Shaping a nanobody against a putative acetyltransferase

The target, a putative acetyltransferase from Actinomycetes: MSTEEDHVQLVRVAERHKTVLANLVQFYRYDLSEVRNYELSPHGTYPYRYLDHYFVEPAREPLFILAGERLAGFALVRKLDDGLLHLAEFFVLRALRRAGIGRRAATKLFRRFPGDWQLEYDHANVPATRFWPQVVEAVADGPIEARDLYPPDVDYPCRELRFHTS

The starting nanobody: QVQLQESGGGLVQAGGSLRLSCAASGTIFSILLMGWYRQAPGKERELVAGIDLGGLTNYADSVKSRFTISRDNAKNTVYLQMNSLKPEDTAVYYCAAIVLEDTVKRYWGQGTQVTVSS

In silico complex, binder last:
Amino acid sequence: MSTEEDHVQLVRVAERHKTVLANLVQFYRYDLSEVRNYELSPHGTYPYRYLDHYFVEPAREPLFILAGERLAGFALVRKLDDGLLHLAEFFVLRALRRAGIGRRAATKLFRRFPGDWQLEYDHANVPATRFWPQVVEAVADGPIEARDLYPPDVDYPCRELRFHTS
Amino acid sequence: QVQLQESGGGLVQAGGSLRLSCAASGTIFSILLMGWYRQAPGKERELVAGIDLGGLTNYADSVKSRFTISRDNAKNTVYLQMNSLKPEDTAVYYCAAIVLEDTVKRYWGQGTQVTVSS
Repeated sequence: MSTEEDHVQLVRVAERHKTVLANLVQFYRYDLSEVRNYELSPHGTYPYRYLDHYFVEPAREPLFILAGERLAGFALVRKLDDGLLHLAEFFVLRALRRAGIGRRAATKLFRRFPGDWQLEYDHANVPATRFWPQVVEAVADGPIEARDLYPPDVDYPCRELRFHTS
Repeated sequence: QVQLQESGGGLVQAGGSLRLSCAASGTIFSILLMGWYRQAPGKERELVAGIDLGGLTNYADSVKSRFTISRDNAKNTVYLQMNSLKPEDTAVYYCAAIVLEDTVKRYWGQGTQVTVSS
């Protein structure tokens, strides 16, 4: 039986809650540090260069993911100059991943912002290699384009998916 | 710290419409989103619809396309337009505000009865 905590909601992050987003980004960067070789700043943080941009640039959408009364994670979306929707960051707290919250949040995100999408995930991030193709297949309207990319700051290629939602 | 006042419930025949209102007061600065839950006799309270400060909406599948949530930012009020009502929609409808203080908390209104007769 579905509980209240199974209901996923997306909420735009207001600027007054930027520090909450910043803290969630630390957890996210920590998770990625296993793959991306991030180093700590002298202040003991994993800096995220674009945090402030999400509060001043209209084309950037910072979102909280709520699961019932739980703050479950966040998504950062950026609309590029050609109108392409880029999923820049997506994170669900590790303790909450077993309940399908990530799939429901991503599905709601892609349907809430219909259009042409692009996202990337590292091949070394094994859970992502199963998660993203399945979610995208479920929401895509038309063909899904996939290619490998070799970003200069990682040891392994990542996979890009491009798709349309309506 | 947040007080919620619902209005607009009542008795309506199947196929009819109602509009619920919920006004927020108090420490509204902390609100992430507002929304509506409902509870039928003998059932658990369930999410119906939610809306954030920027207008991003969320709906339960059972009411999608029939119910519309909206927000008047100047009045700190949210509305639930309920169309094509069915007897299965009969419930007490509760306004809720999800706030972020030290932790996520939910505040409730007192509820308003919606009864849909066949």

The site spans target strand residues such as Gln9, Leu10, Val11 and Leu66, loop residues such as Arg16, His17 and Glu69, and helix residues such as His7, Val20, Lys108 and Arg112. All structures and binding outcomes here are computed predictions, not measurements. Numbering runs sequentially along each chain, without an antibody scheme. Every replacement is made in the nanobody, which starts without a reliably modelled position on the target.

1. What happens when CDR2 takes Asp52 to Leu? With the starting design unplaced, Asp52 has no known contacts. The variant is predicted to bind worse and is dropped. Its placement is also uncertain, so no contact explains the loss.

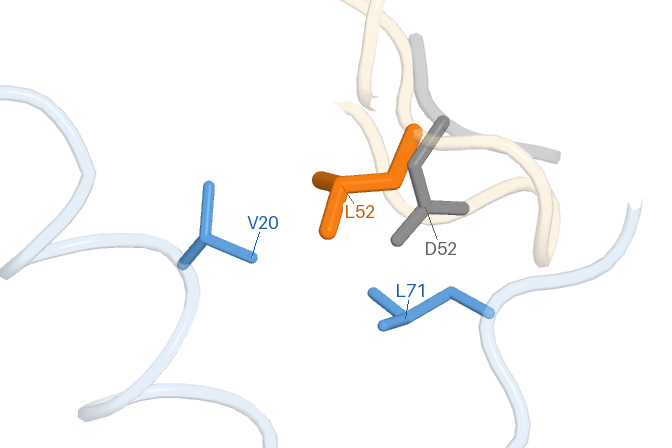
Asp52 to Leu, with the old binder laid onto the new pose, shows the old side chain in gray, the new in orange, and target Val20 and Leu71 in blue. These views use one predicted model apiece and draw its polar contacts as dashes; the discussion ignores those that don't recur across predictions.

2. How does Leu56 to Met fare, also in CDR2? The leucine has no assignable partners. Predicted binding is about the same, and Leu56 stays. The methionine is modelled against target Leu10, Val11, Leu63 and Arg112, a largely greasy patch that may accept either side chain.

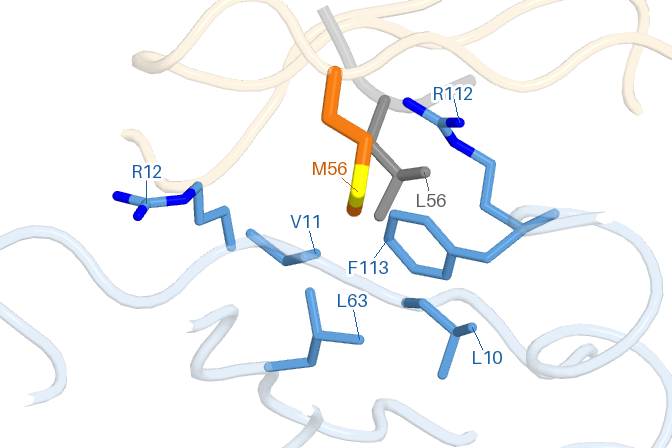
Leu56 to Met is shown with target Leu10, Val11, Leu63 and Arg112.

3. What comes of Asn58 to Trp in CDR2? The asparagine's contacts are likewise unknown. This design is predicted to bind worse and is set aside. The bulky ring may be hard to accommodate, but there is no dependable pose to show it.

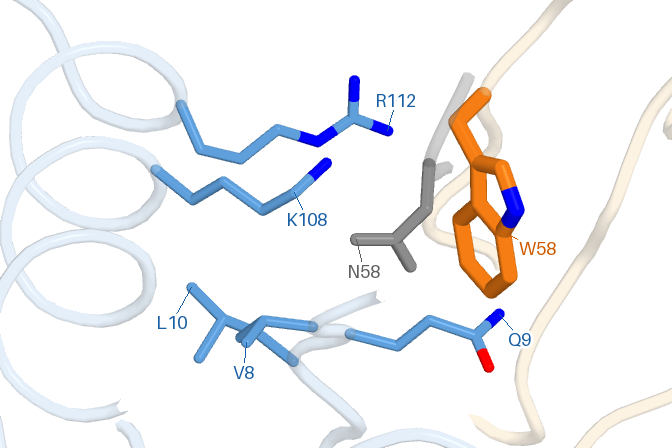
Asn58 to Trp appears beside target Gln9, Leu10, Lys108 and Arg112.

4. And Ile31 to Val in CDR1, together with Leu100 to Ser in CDR3? Neither original residue can yet be placed. The pair is predicted to bind worse and is discarded. Both replacements remove hydrophobic surface, but the variant remains unplaced and neither can be blamed individually.

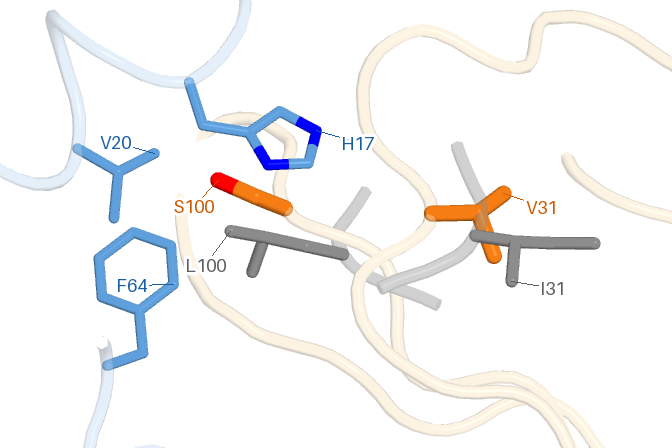
Ile31 to Val and Leu100 to Ser are drawn with target His17, Val20 and Phe64.

5. What about Gly50 to Glu with Asp52 to Val, both in CDR2? Their starting contacts are unknown. Worse binding is predicted, so neither is kept. Again no trustworthy pose emerges. Both variants lacking Asp52 have lost ground, though Glu50 could be responsible here.

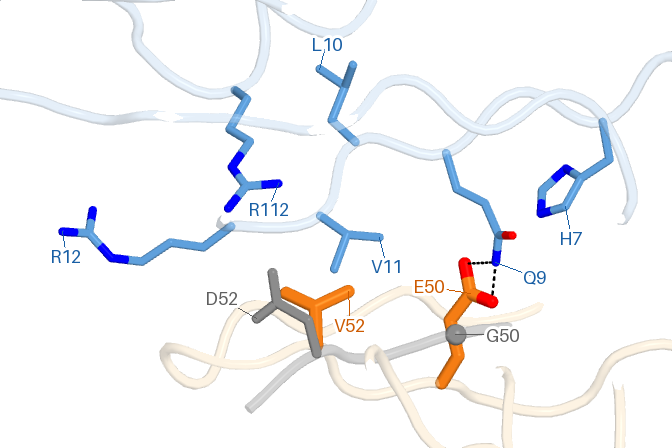
Gly50 to Glu and Asp52 to Val are shown with target Gln9, Val11 and Arg12.

6. What does Arg106 to Asn do in CDR3? The arginine has no established partner. The variant is predicted to bind better and becomes the best design so far. It has a credible pose, in which Asn106 rests against target Glu69 and hydrogen bonds to it. Arginine might seem the natural match for a glutamate, but a shorter, neutral side chain may fit this spot more easily.

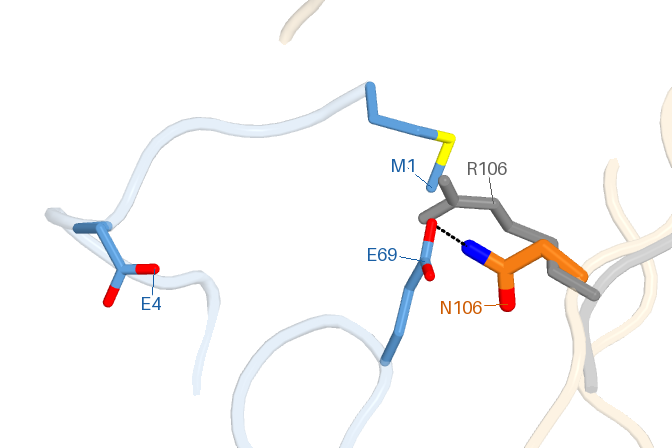
Arg106 to Asn is shown with target Met1, Glu4 and Glu69.

7. Where does Leu33 to Ile lead? This CDR1 leucine lies against target Val11. The variant is predicted to bind far worse, and Leu33 is retained. The model can no longer place the nanobody reliably. Isoleucine is just as greasy but branches closer to the backbone, which suggests that shape matters here.

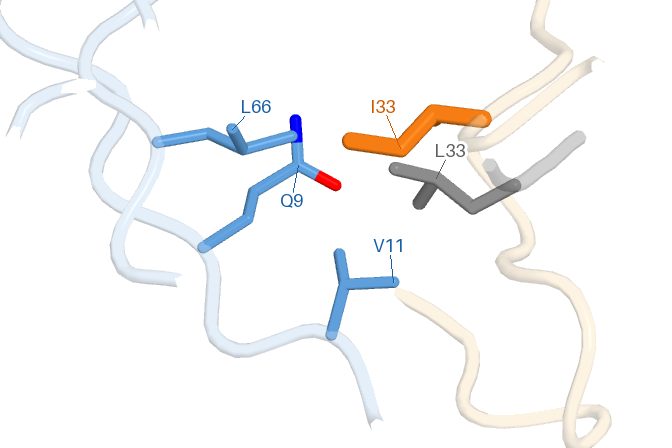
Leu33 to Ile appears with target Gln9, Val11 and Leu66.

8. What is the effect of Asn58 to Asp? The asparagine now contacts target Gln9 and hydrogen bonds to the backbone of target Leu10. Predicted binding is essentially unchanged, so Asn58 remains. The aspartate forms salt bridges with target Lys108 and Arg112 instead, while nanobody Leu47 loses target Gln9 and nanobody Leu56 loses target Val11. The new charge pairs may merely offset the lost strand contacts.

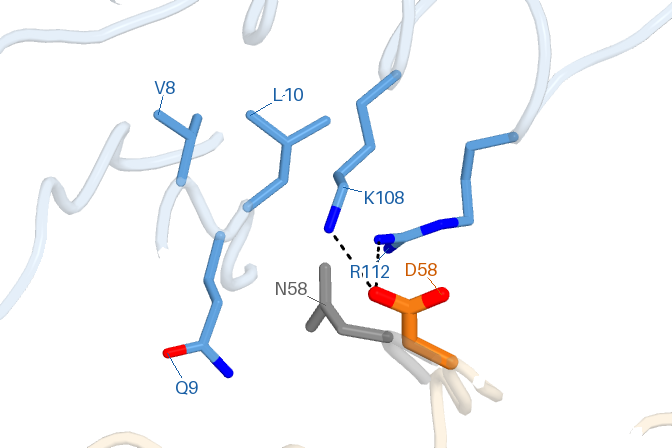
Asn58 to Asp is drawn with target Gln9, Leu10, Lys108 and Arg112.

9. How does Leu53 to Arg turn out? This CDR2 leucine only grazes target Arg16. The design is predicted to bind better, and Arg53 is carried forward. It sits near the like charge of Arg16, which would ordinarily repel it, so its own contacts do not explain the gain. Nanobody Leu33 picks up a contact with target Gln9, perhaps reflecting a small shift in seating.

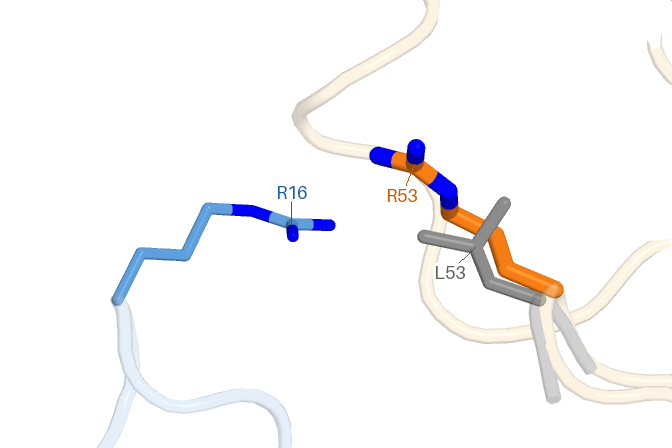
Leu53 to Arg is shown beside target Arg16.

10. What follows from Ile98 to Lys in CDR3? The isoleucine presses against target Leu66. Predicted binding is far worse, and the replacement is rejected. No reliable pose remains, plausibly because a charged side chain is a poor partner for that hydrophobic leucine.

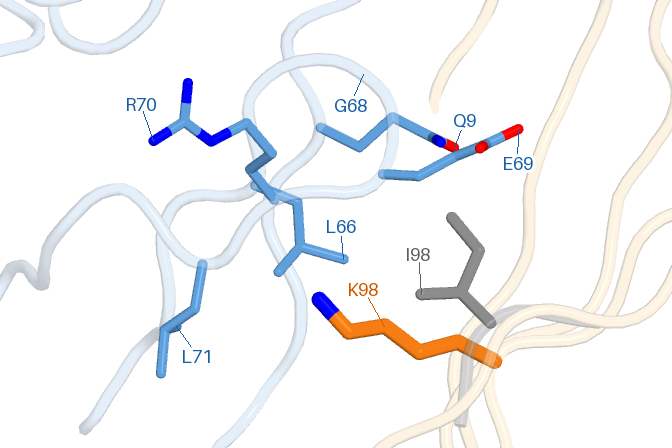
Ile98 to Lys is overlaid with target Gln9, Leu66 and Glu69.

11. What does Leu33 to Phe bring? By now the leucine touches target Gln9, Val11 and Leu66. The variant is predicted to bind far worse, so Leu33 stays. Its placement becomes uncertain. Taken with the isoleucine result, this suggests a closely fitted spot where being hydrophobic is not enough.

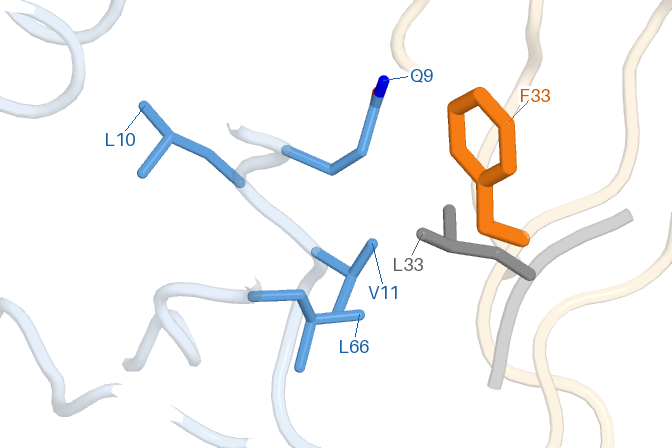
Leu33 to Phe appears among target Gln9, Val11 and Leu66.

12. How about Phe29 to Asp in CDR1? The phenylalanine hydrogen bonds to target Arg16 through its backbone. Better binding is predicted, making this the best design so far. Asp29 keeps that bond, while nanobody Leu32 loses contact with target Phe64. An acid may suit the positive surroundings better than an aromatic ring, although no salt bridge appears to confirm this.

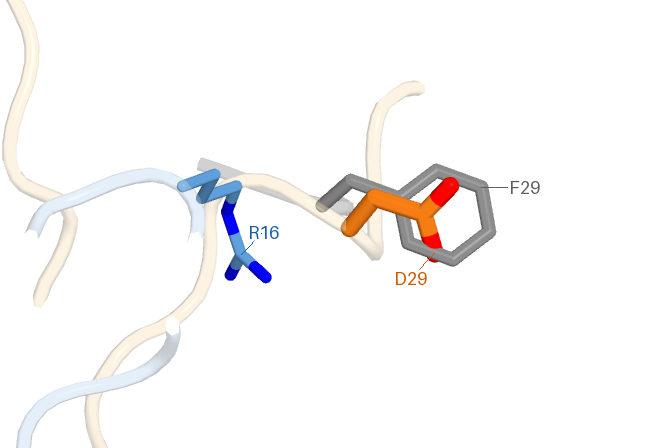
Phe29 to Asp is shown next to target Arg16.

13. What does Asn58 to Asp do with Arg53 and Asp29 in place? The asparagine still meets target Gln9 and the backbone of target Leu10. This time the variant is predicted to bind far worse, and it is dropped. Asp58 pairs with target Lys108 alone. In the nanobody framework, Tyr37 loses target His7 and Gln9, and Leu47 loses its backbone hydrogen bond to His7. One salt bridge apparently cannot repay those losses, so a once neutral replacement can be costly in another background.

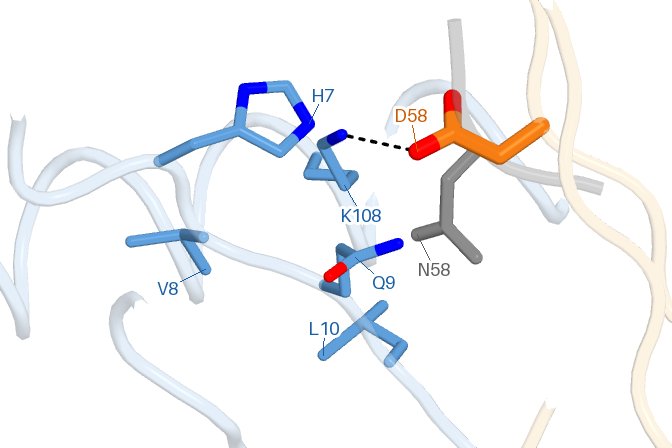
Asn58 to Asp is drawn with target His7, Gln9, Leu10 and Lys108.

14. And Ile98 to Lys, now that Asp29 is present? The isoleucine still rests on target Leu66. Once more the design is predicted to bind far worse, and Ile98 is kept. The pose is again unreliable, strengthening the inference that this contact needs a nonpolar side chain.

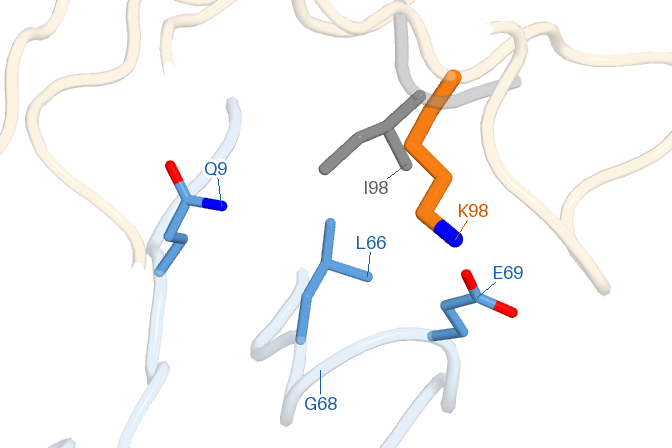
Ile98 to Lys is overlaid with target Leu66, Gly68 and Glu69.

15. What results from Val104 to Leu together with Asn106 to Leu in CDR3? The valine touches target Glu69 and Leu71, and the asparagine touches and hydrogen bonds to Glu69. The pair is predicted to bind better, and both are adopted. Leu104 additionally reaches target Arg70, while Leu106 lies against Glu69 without the hydrogen bond. Nanobody Arg45 gains a backbone hydrogen bond to target Ser2, and nanobody Asp61 a salt bridge with target Arg104. Nanobody Tyr37 and Leu47 lose their hydrogen bonds to target Gln9 and His7, respectively. Broader packing may drive the gain, but neither replacement can be credited alone.

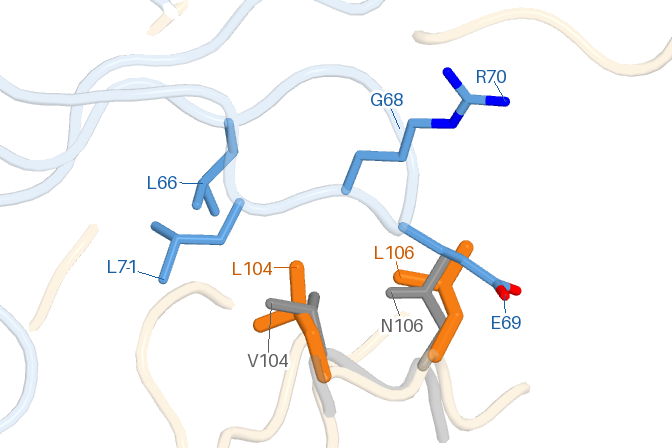
Val104 to Leu and Asn106 to Leu are shown with target Glu69, Arg70 and Leu71.

16. How does Leu100 to His play out? This CDR3 leucine nestles against target His17 and Val20. The result is predicted to bind far worse, so Leu100 remains. The nanobody loses its clear placement. A polar ring probably suits Val20 poorly, consistent with the loss when serine was tried here as part of a pair.

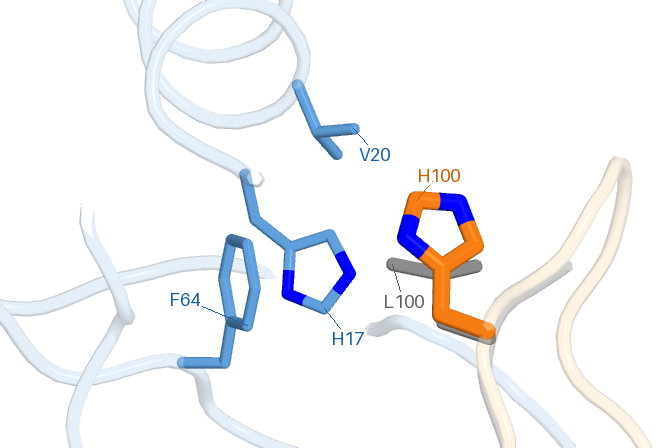
Leu100 to His is overlaid with target His17, Val20 and Phe64.

17. What happens with Leu33 to Met and Leu56 to Ile together? Leu33 contacts target Gln9 and Val11, and Leu56 covers target Leu10, Val11, Arg112 and Phe113. Far worse binding is predicted, and both leucines stay. No dependable pose is found. The earlier sensitivity of position 33 makes Met33 a suspect, but Ile56 may contribute too.

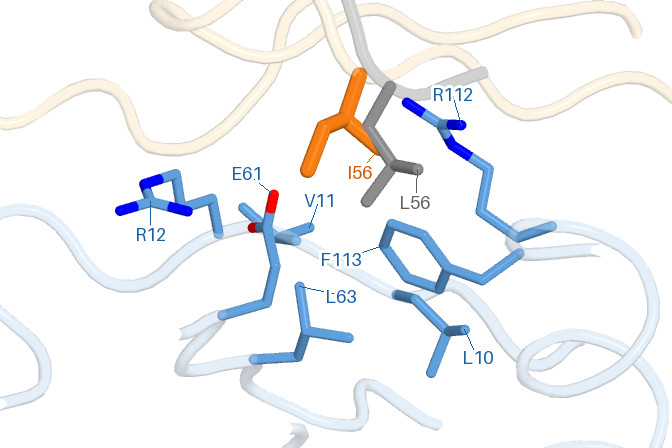
Leu56 to Ile is shown with target Leu10, Val11, Arg112 and Phe113.

The overall best design comes from round 15 and differs from the start by Phe29 to Asp, Leu53 to Arg, Val104 to Leu and Arg106 to Leu. It is predicted to bind far better than the starting nanobody, with moderate confidence in the modelled interface.

Its sequence: QVQLQESGGGLVQAGGSLRLSCAASGTIDSILLMGWYRQAPGKERELVAGIDRGGLTNYADSVKSRFTISRDNAKNTVYLQMNSLKPEDTAVYYCAAIVLEDTLKLYWGQGTQVTVSS

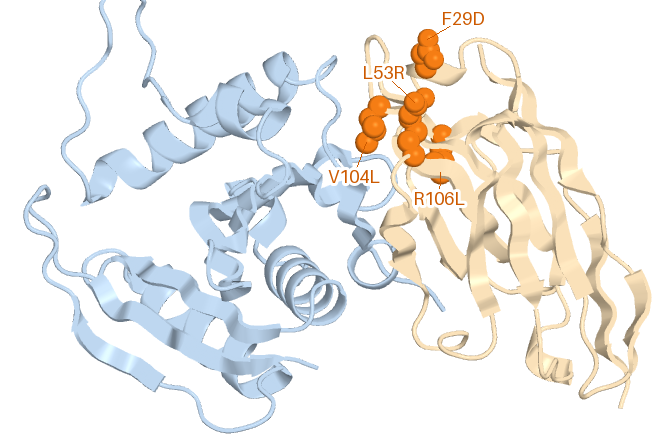
The whole final complex has the target in pale blue, the nanobody in pale orange and the side chains that differ from the start as orange spheres.

What does this target want from a binder? The predictions favor well-fitted aliphatic side chains at the heart of the interface: nanobody Leu33 on target Gln9 and Val11, Ile98 on target Leu66, and Leu100 on target His17 and Val20. Nanobody Leu56 covers the patch around target Leu10 and Val11, where methionine was tolerated early on. Leucines at nanobody positions 104 and 106 are favored as a pair along the target's Glu69 to Leu71 stretch.

Around that core, the predictions favor small polar residues. Nanobody Asn58 bonds to the backbone of target Leu10, Asp52 meets target Arg12 through both a backbone hydrogen bond and a salt bridge, and Asp29 sits by target Arg16. Arg53 is favored for unclear reasons. The framework residues Tyr37, Arg45, Leu47 and Asp61 add contacts, though none was varied.

The predictions argue against reshaping nanobody position 33, putting lysine at 98 or histidine at 100, making 52 hydrophobic, and enlarging 58 to tryptophan. They also discourage trading contacts along the target's strand for a salt bridge at position 58.